Engineer: A tryptophan on one helix stands out at this site, flanked by methionine and isoleucine. The target is a DNA binding protein, and the binder is a 92-residue helical minibinder.

Target: MCGSVAFTRNTPTKGNVMTAAEISKALRSLATEHRMRGNHHYGKALQSQSSIKWIESMGVEAMMSTIAAAQRSL

Starting binder: DEELTEELKKIAADIILLLAVEYNNAKESGEEDRAEEIKIEGPQIIKQVRSSPKKLKEGIKKLERIAKMVPDKELREEAKRKLERWRAILSQ

In silico complex, binder last:
């Protein structure tokens, strides 16, 4: 019986493209971190359905870029 | 130039985040005309910035107009600081 468990969920996907699940998790984590630090404008925007859908309409690369920028802004 | 290309990508990402913040603020405040302007102009600005340093200069001019219309003082000042940094990159 093989009970070995899956590795980290942060394993990069092929070509450094994040999955939808990874993106969603990163946005929630970053929004929470910004709110905890008092960066309320960023925290609200990262959880805003309208803002996220707008970014998503520009493609997955735009979304990944936004996550990177939000991380740098902490 | 690989270093310049990476810097333009970081600038474009910063712009996306800044516009997303202002888009949310406009939507929450019921300022639909400003929200629509960002929704339409934003992707064009981002495309321009990614293309070359010359087009970053054009994008900066558009961002200055949008930033002047931002009601929140702290967000205007943050936008101003980023624009100054981006102009400095163009001077290198």

Analyst: That tryptophan is the target's W54. All structures and binding effects here are computed estimates, untested by experiment.

Engineer: The binder's E28, on helix 1, forms a salt bridge with target K44, while R50, on helix 2, grazes target E61, A62 and S65. What verdict would you give E28Y with R50Y?

Analyst: Strongly unfavourable; predicted binding goes down. Y28 rests against K44, and Y50 still only grazes its neighbours. Losing the charge pair may contribute.

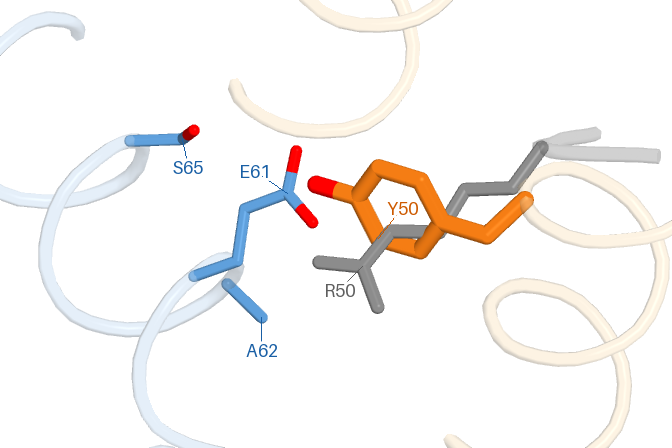
R50Y near target E61, A62 and S65, with the old binder laid onto the new pose, the old side chain gray, the new orange and target residues blue. Here and below, any dashes link polar atoms that lie close in one sampled model; a bond that most other predictions lack is treated as absent in the text.

Engineer: On helix 1, I16 contacts target I55 and A62, and L17 contacts target Y42, A69 and A70. K82, on helix 4, brushes that Y42. What's the likely effect of I16Y, L17F and K82S?

Analyst: Likely a large loss in binding. The model finds no reliable placement. Two aromatic rings may overcrowd a surface fitted to smaller side chains.

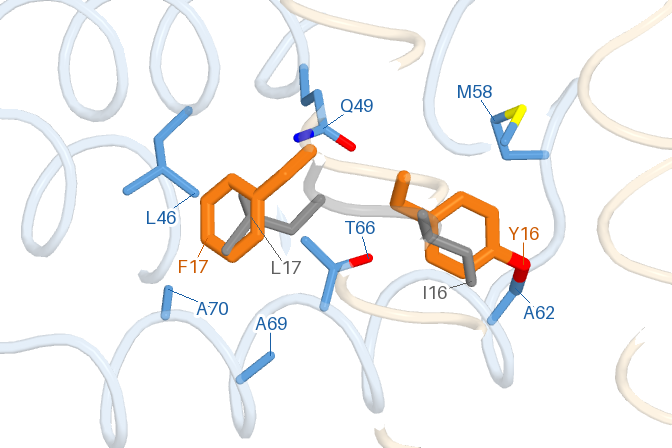
L17F and I16Y with target residues including L46, M58, A62 and A69.

Engineer: Binder I46, on helix 2, leans on target M58. How's binding affected by I46P together with I16Y?

Analyst: Very negatively, in the prediction, with no trustworthy pose. Proline could disrupt helix 2, though I16Y is again a suspect.

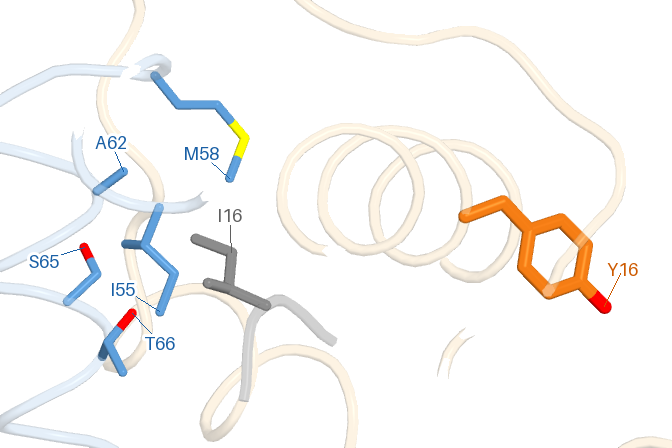
I16Y, laid onto the earlier pose, near target I55, M58 and A62.

Engineer: D14, on helix 1, forms a salt bridge with target R72, as E28 does with K44. Classify D14G with E28R: enhancing, neutral, or detrimental?

Analyst: Strongly detrimental to predicted affinity. G14 just brushes target A69, and R28 puts positive charge beside K44. Both salt bridges go, which plausibly explains it.

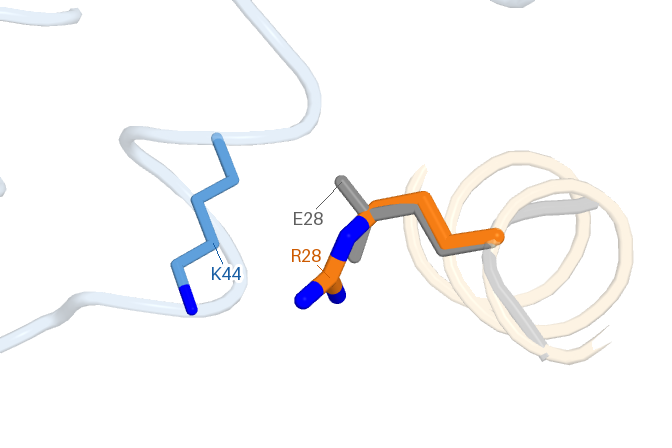
E28R beside target K44.

Engineer: A13, next to D14, touches target S65. What's your verdict on A13F with D14K?

Analyst: Very unfavourable; predicted binding falls and the pose is uncertain. Lysine could repel target R72, and phenylalanine may be too bulky.

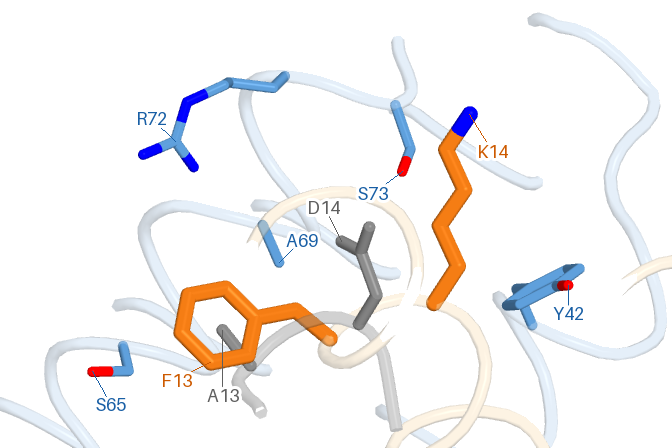
A13F and D14K near target S65, A69 and R72.

Engineer: K39, on helix 2, lies against target W54 and shares a hydrogen bond involving the backbone. What's the likely effect of K39M with A13Q?

Analyst: Likely a gain in binding. Q13 keeps the S65 contact and adds a hydrogen bond to target R72. M39 loses its hydrogen bond but stays against W54, where an uncharged, flexible chain may suit the ring. Either could be responsible, and both carry forward in the best design so far.

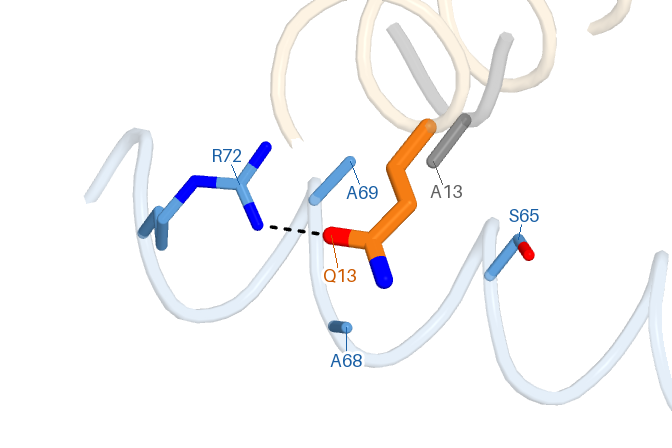
A13Q among target S65, A68, A69 and R72.

Engineer: From there, how's binding affected by changing that W54 contact with M39F, plus E28R opposite K44?

Analyst: Very negatively, as modelled. F39 still meets W54, but R28 faces a like charge, and binder E78 loses its packing against target Y42. Repulsion is a plausible cause, so the ring alone can't be blamed.

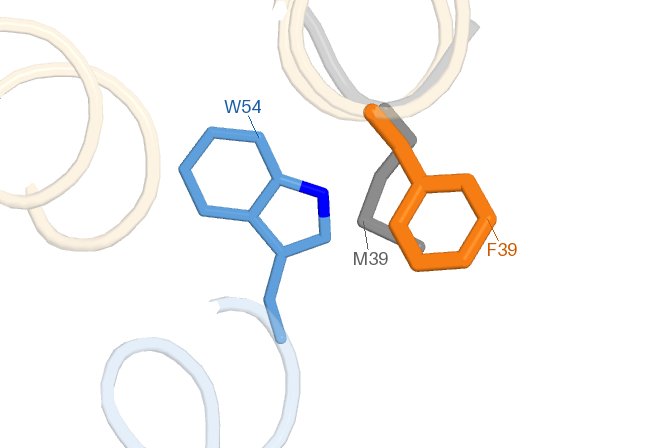
M39F beside target W54.

Engineer: On helix 2, P43 touches target M58, and R50 now forms a salt bridge with target E61. How would you classify P43R with R50L?

Analyst: Detrimental to predicted affinity. R43 keeps M58 and hydrogen-bonds to target S57, while L50 contacts E61 and A62. The lost salt bridge may outweigh the new contacts.

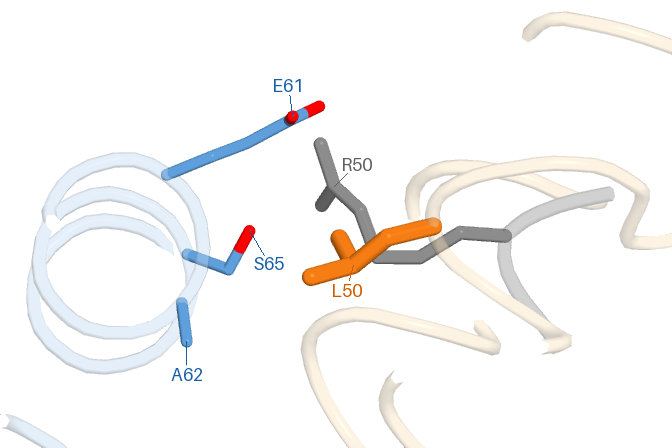
R50L near target E61, A62 and S65.

Engineer: L19, on helix 1, skims target W54, and L75, on helix 4, rests on target H41. Your verdict on L19I with L75M?

Analyst: Strongly unfavourable; predicted binding drops, with no dependable pose. The old contacts don't explain so large an effect from such conservative mutations.

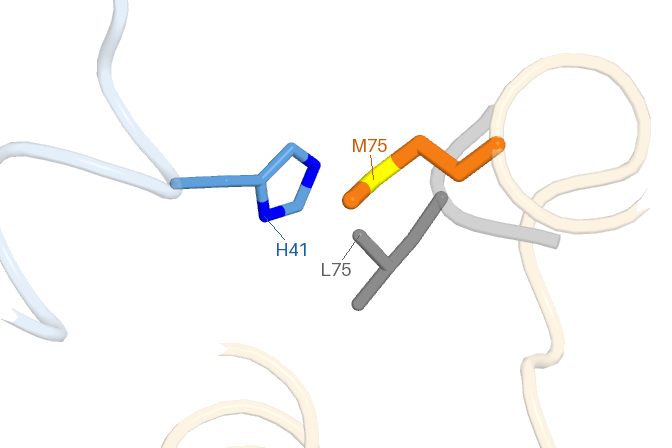
L75M beside target H41.

Engineer: What's the likely effect of E28S and P43D, at the contacts with target K44 and M58?

Analyst: Likely a large loss, and the binder can't be placed with confidence. Serine gives up the charge pair, and aspartate probably suits the nonpolar patch poorly.

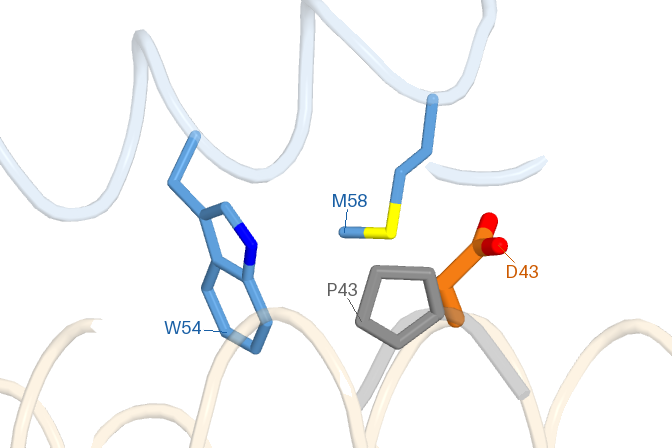
P43D, laid onto the earlier pose, near target W54 and M58.

Engineer: Y23, on helix 1, covers target S50, S51 and W54. Binder L17 still meets Y42, A69 and A70, and R50 pairs with E61. How's binding affected by L17A, Y23H and R50N?

Analyst: Very negatively, by prediction, and the pose is unresolved. All three side chains shrink, probably sacrificing packing and a salt bridge together.

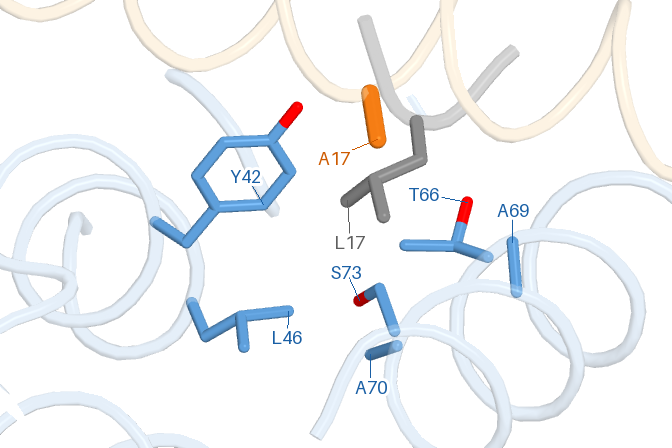
L17A, laid onto the earlier pose, near target Y42, A69 and A70.

Engineer: Q13 touches target S65 and hydrogen-bonds to R72, while M39 lies against W54. How would you classify Q13M with M39V?

Analyst: Strongly detrimental in the model, with no convincing pose. Methionine can't reproduce glutamine's hydrogen bond, and valine may be too short to reach W54.

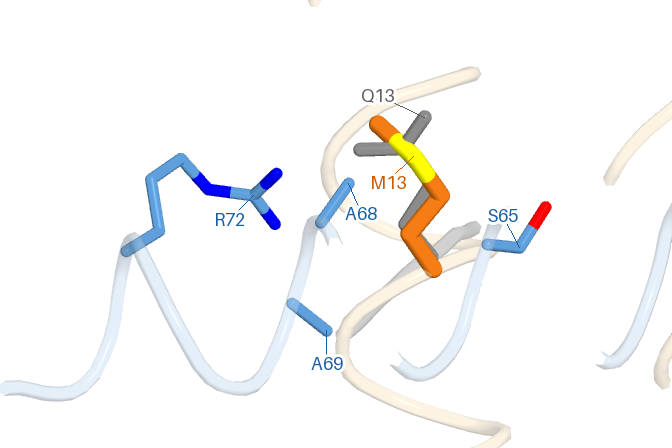
Q13M among target S65, A68, A69 and R72.

Engineer: On helix 1, L8 has no steady target contact, and K10 lies against target R72 with a backbone hydrogen bond. P43 touches M58. What verdict would you give L8E, K10Q and P43R?

Analyst: Favourable; predicted binding goes up. E8 makes no steady contact, and Q10 keeps both interactions, perhaps with less repulsion from R72. R43 spans W54 and M58, and binder K47 also reaches M58. Unlike the earlier P43R variant, this one retains R50. Credit can't be divided, and all three join the best design so far.

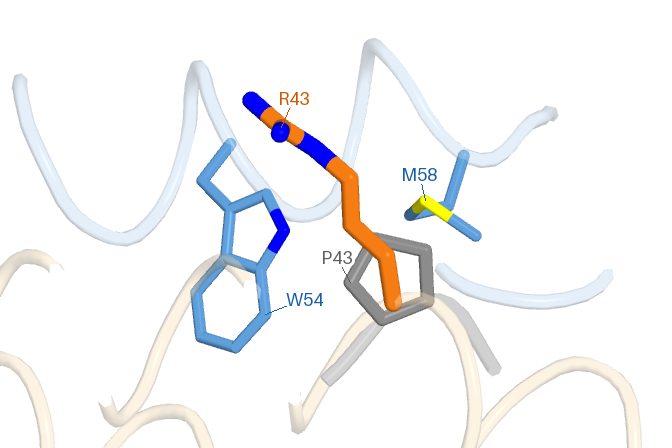
P43R beside target W54 and M58.

Engineer: E28 now rests against target K44, and I46 against M58. What's the likely effect of E28R with I46V?

Analyst: Likely a large loss, with an unreliable pose. Arginine could again repel K44, and valine may loosen the packing at M58.

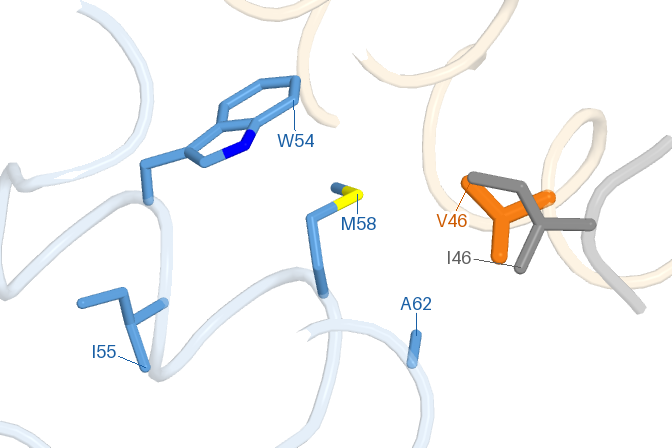
I46V near target W54, I55, M58 and A62.

Engineer: K47 contacts target M58, R50 now only skims M58, E61 and A62, and L75 meets H41. How's binding affected by K47R, R50K and L75M?

Analyst: It isn't, really, in the prediction, so these aren't kept. K50 gains a salt bridge to E61 and a hydrogen bond to target S65, but R47 only grazes M58 and binder D72 lets go of H41. These may cancel. M75 retains H41, which points to L19I in the earlier pairing, although the background differs.

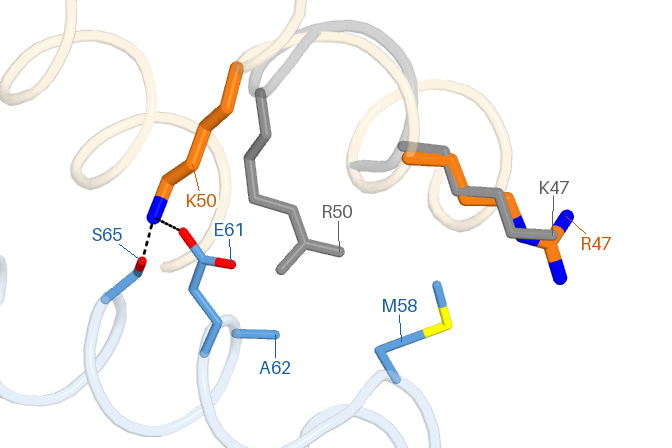
R50K and K47R near target M58, E61, A62 and S65.

Engineer: On helix 1, L18 brushes target Y42, while N24 touches target A45 and hydrogen-bonds to S48. How would you classify L18F with N24S?

Analyst: Neutral for predicted affinity, and neither is kept. F18 has no steady contact, and S24 holds only A45. Other contacts come and go, and a new hydrogen bond from binder N25 to target H41 may help compensate.

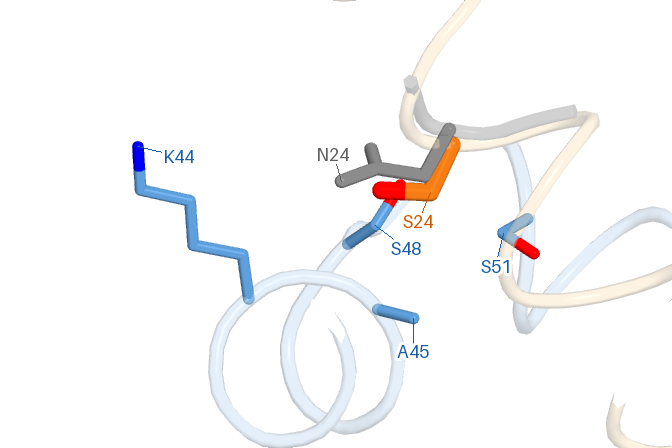
N24S near target K44, A45, S48 and S51.

Engineer: Binder G42, on helix 2, just touches target W54, and L75 sits on H41. Your verdict on G42V with L75S?

Analyst: Very unfavourable; predicted binding falls, without a credible pose. Valine may crowd a tight spot, while serine offers H41 little packing.

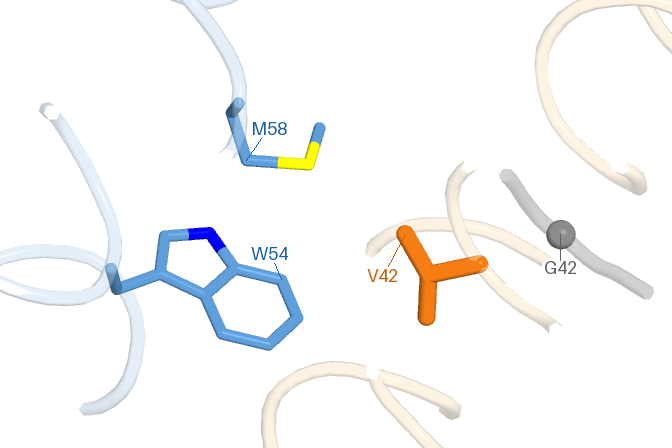
G42V near target W54 and M58.

Engineer: What's the likely effect of E28Q and L75Y, at the contacts with target K44 and H41?

Analyst: Likely a large loss. Neither new residue holds a steady contact, and binder E78 loses its hydrogen bond and packing with target Y42. That edge of the interface seems to loosen.

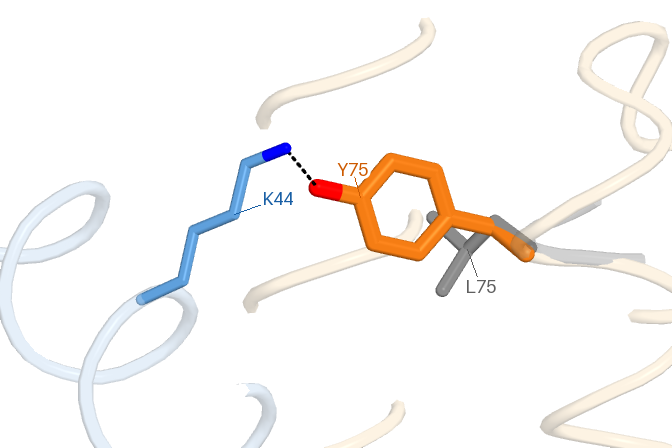
L75Y, with the old binder laid onto the new pose and target K44 drawn.

Engineer: Which design comes out best overall?

Analyst: The one carrying L8E, K10Q, A13Q, K39M and P43R. It is predicted to bind far better than the start, with a confidently modelled interface.

Final binder: DEELTEEEKQIAQDIILLLAVEYNNAKESGEEDRAEEIMIEGRQIIKQVRSSPKKLKEGIKKLERIAKMVPDKELREEAKRKLERWRAILSQ

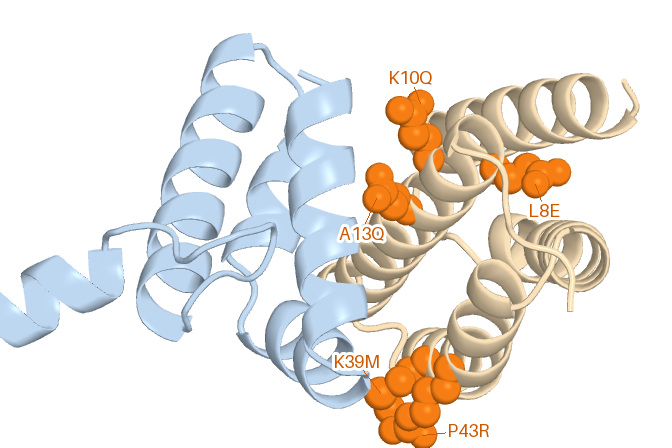
The final complex, with the target pale blue, the binder pale orange and side chains that differ from the start as orange spheres.

Engineer: So what does this target want from a binder?

Analyst: The predictions favour nonpolar surface around target W54 and M58, supplied by binder L19, Y23, M39, I46 and the long chains of R43 and K47. Binder L17 and V21 provide aliphatic packing against target Y42, and small A20 fits against I55. Target R72 suits neutral polar side chains at binder positions 10 and 13 and an acid at 14. At the edges, the predictions favour glutamate at 28 for target K44, leucine or methionine at 75 for H41, E78 for Y42, and a positive charge at 50 near E61.

They disfavour positive charge facing K44 or R72, aromatic bulk at binder 13, 16 or 17, proline at 46, and shorter side chains at 17, 39 or 46. Every variant combines mutations, so each single-position preference remains an inference.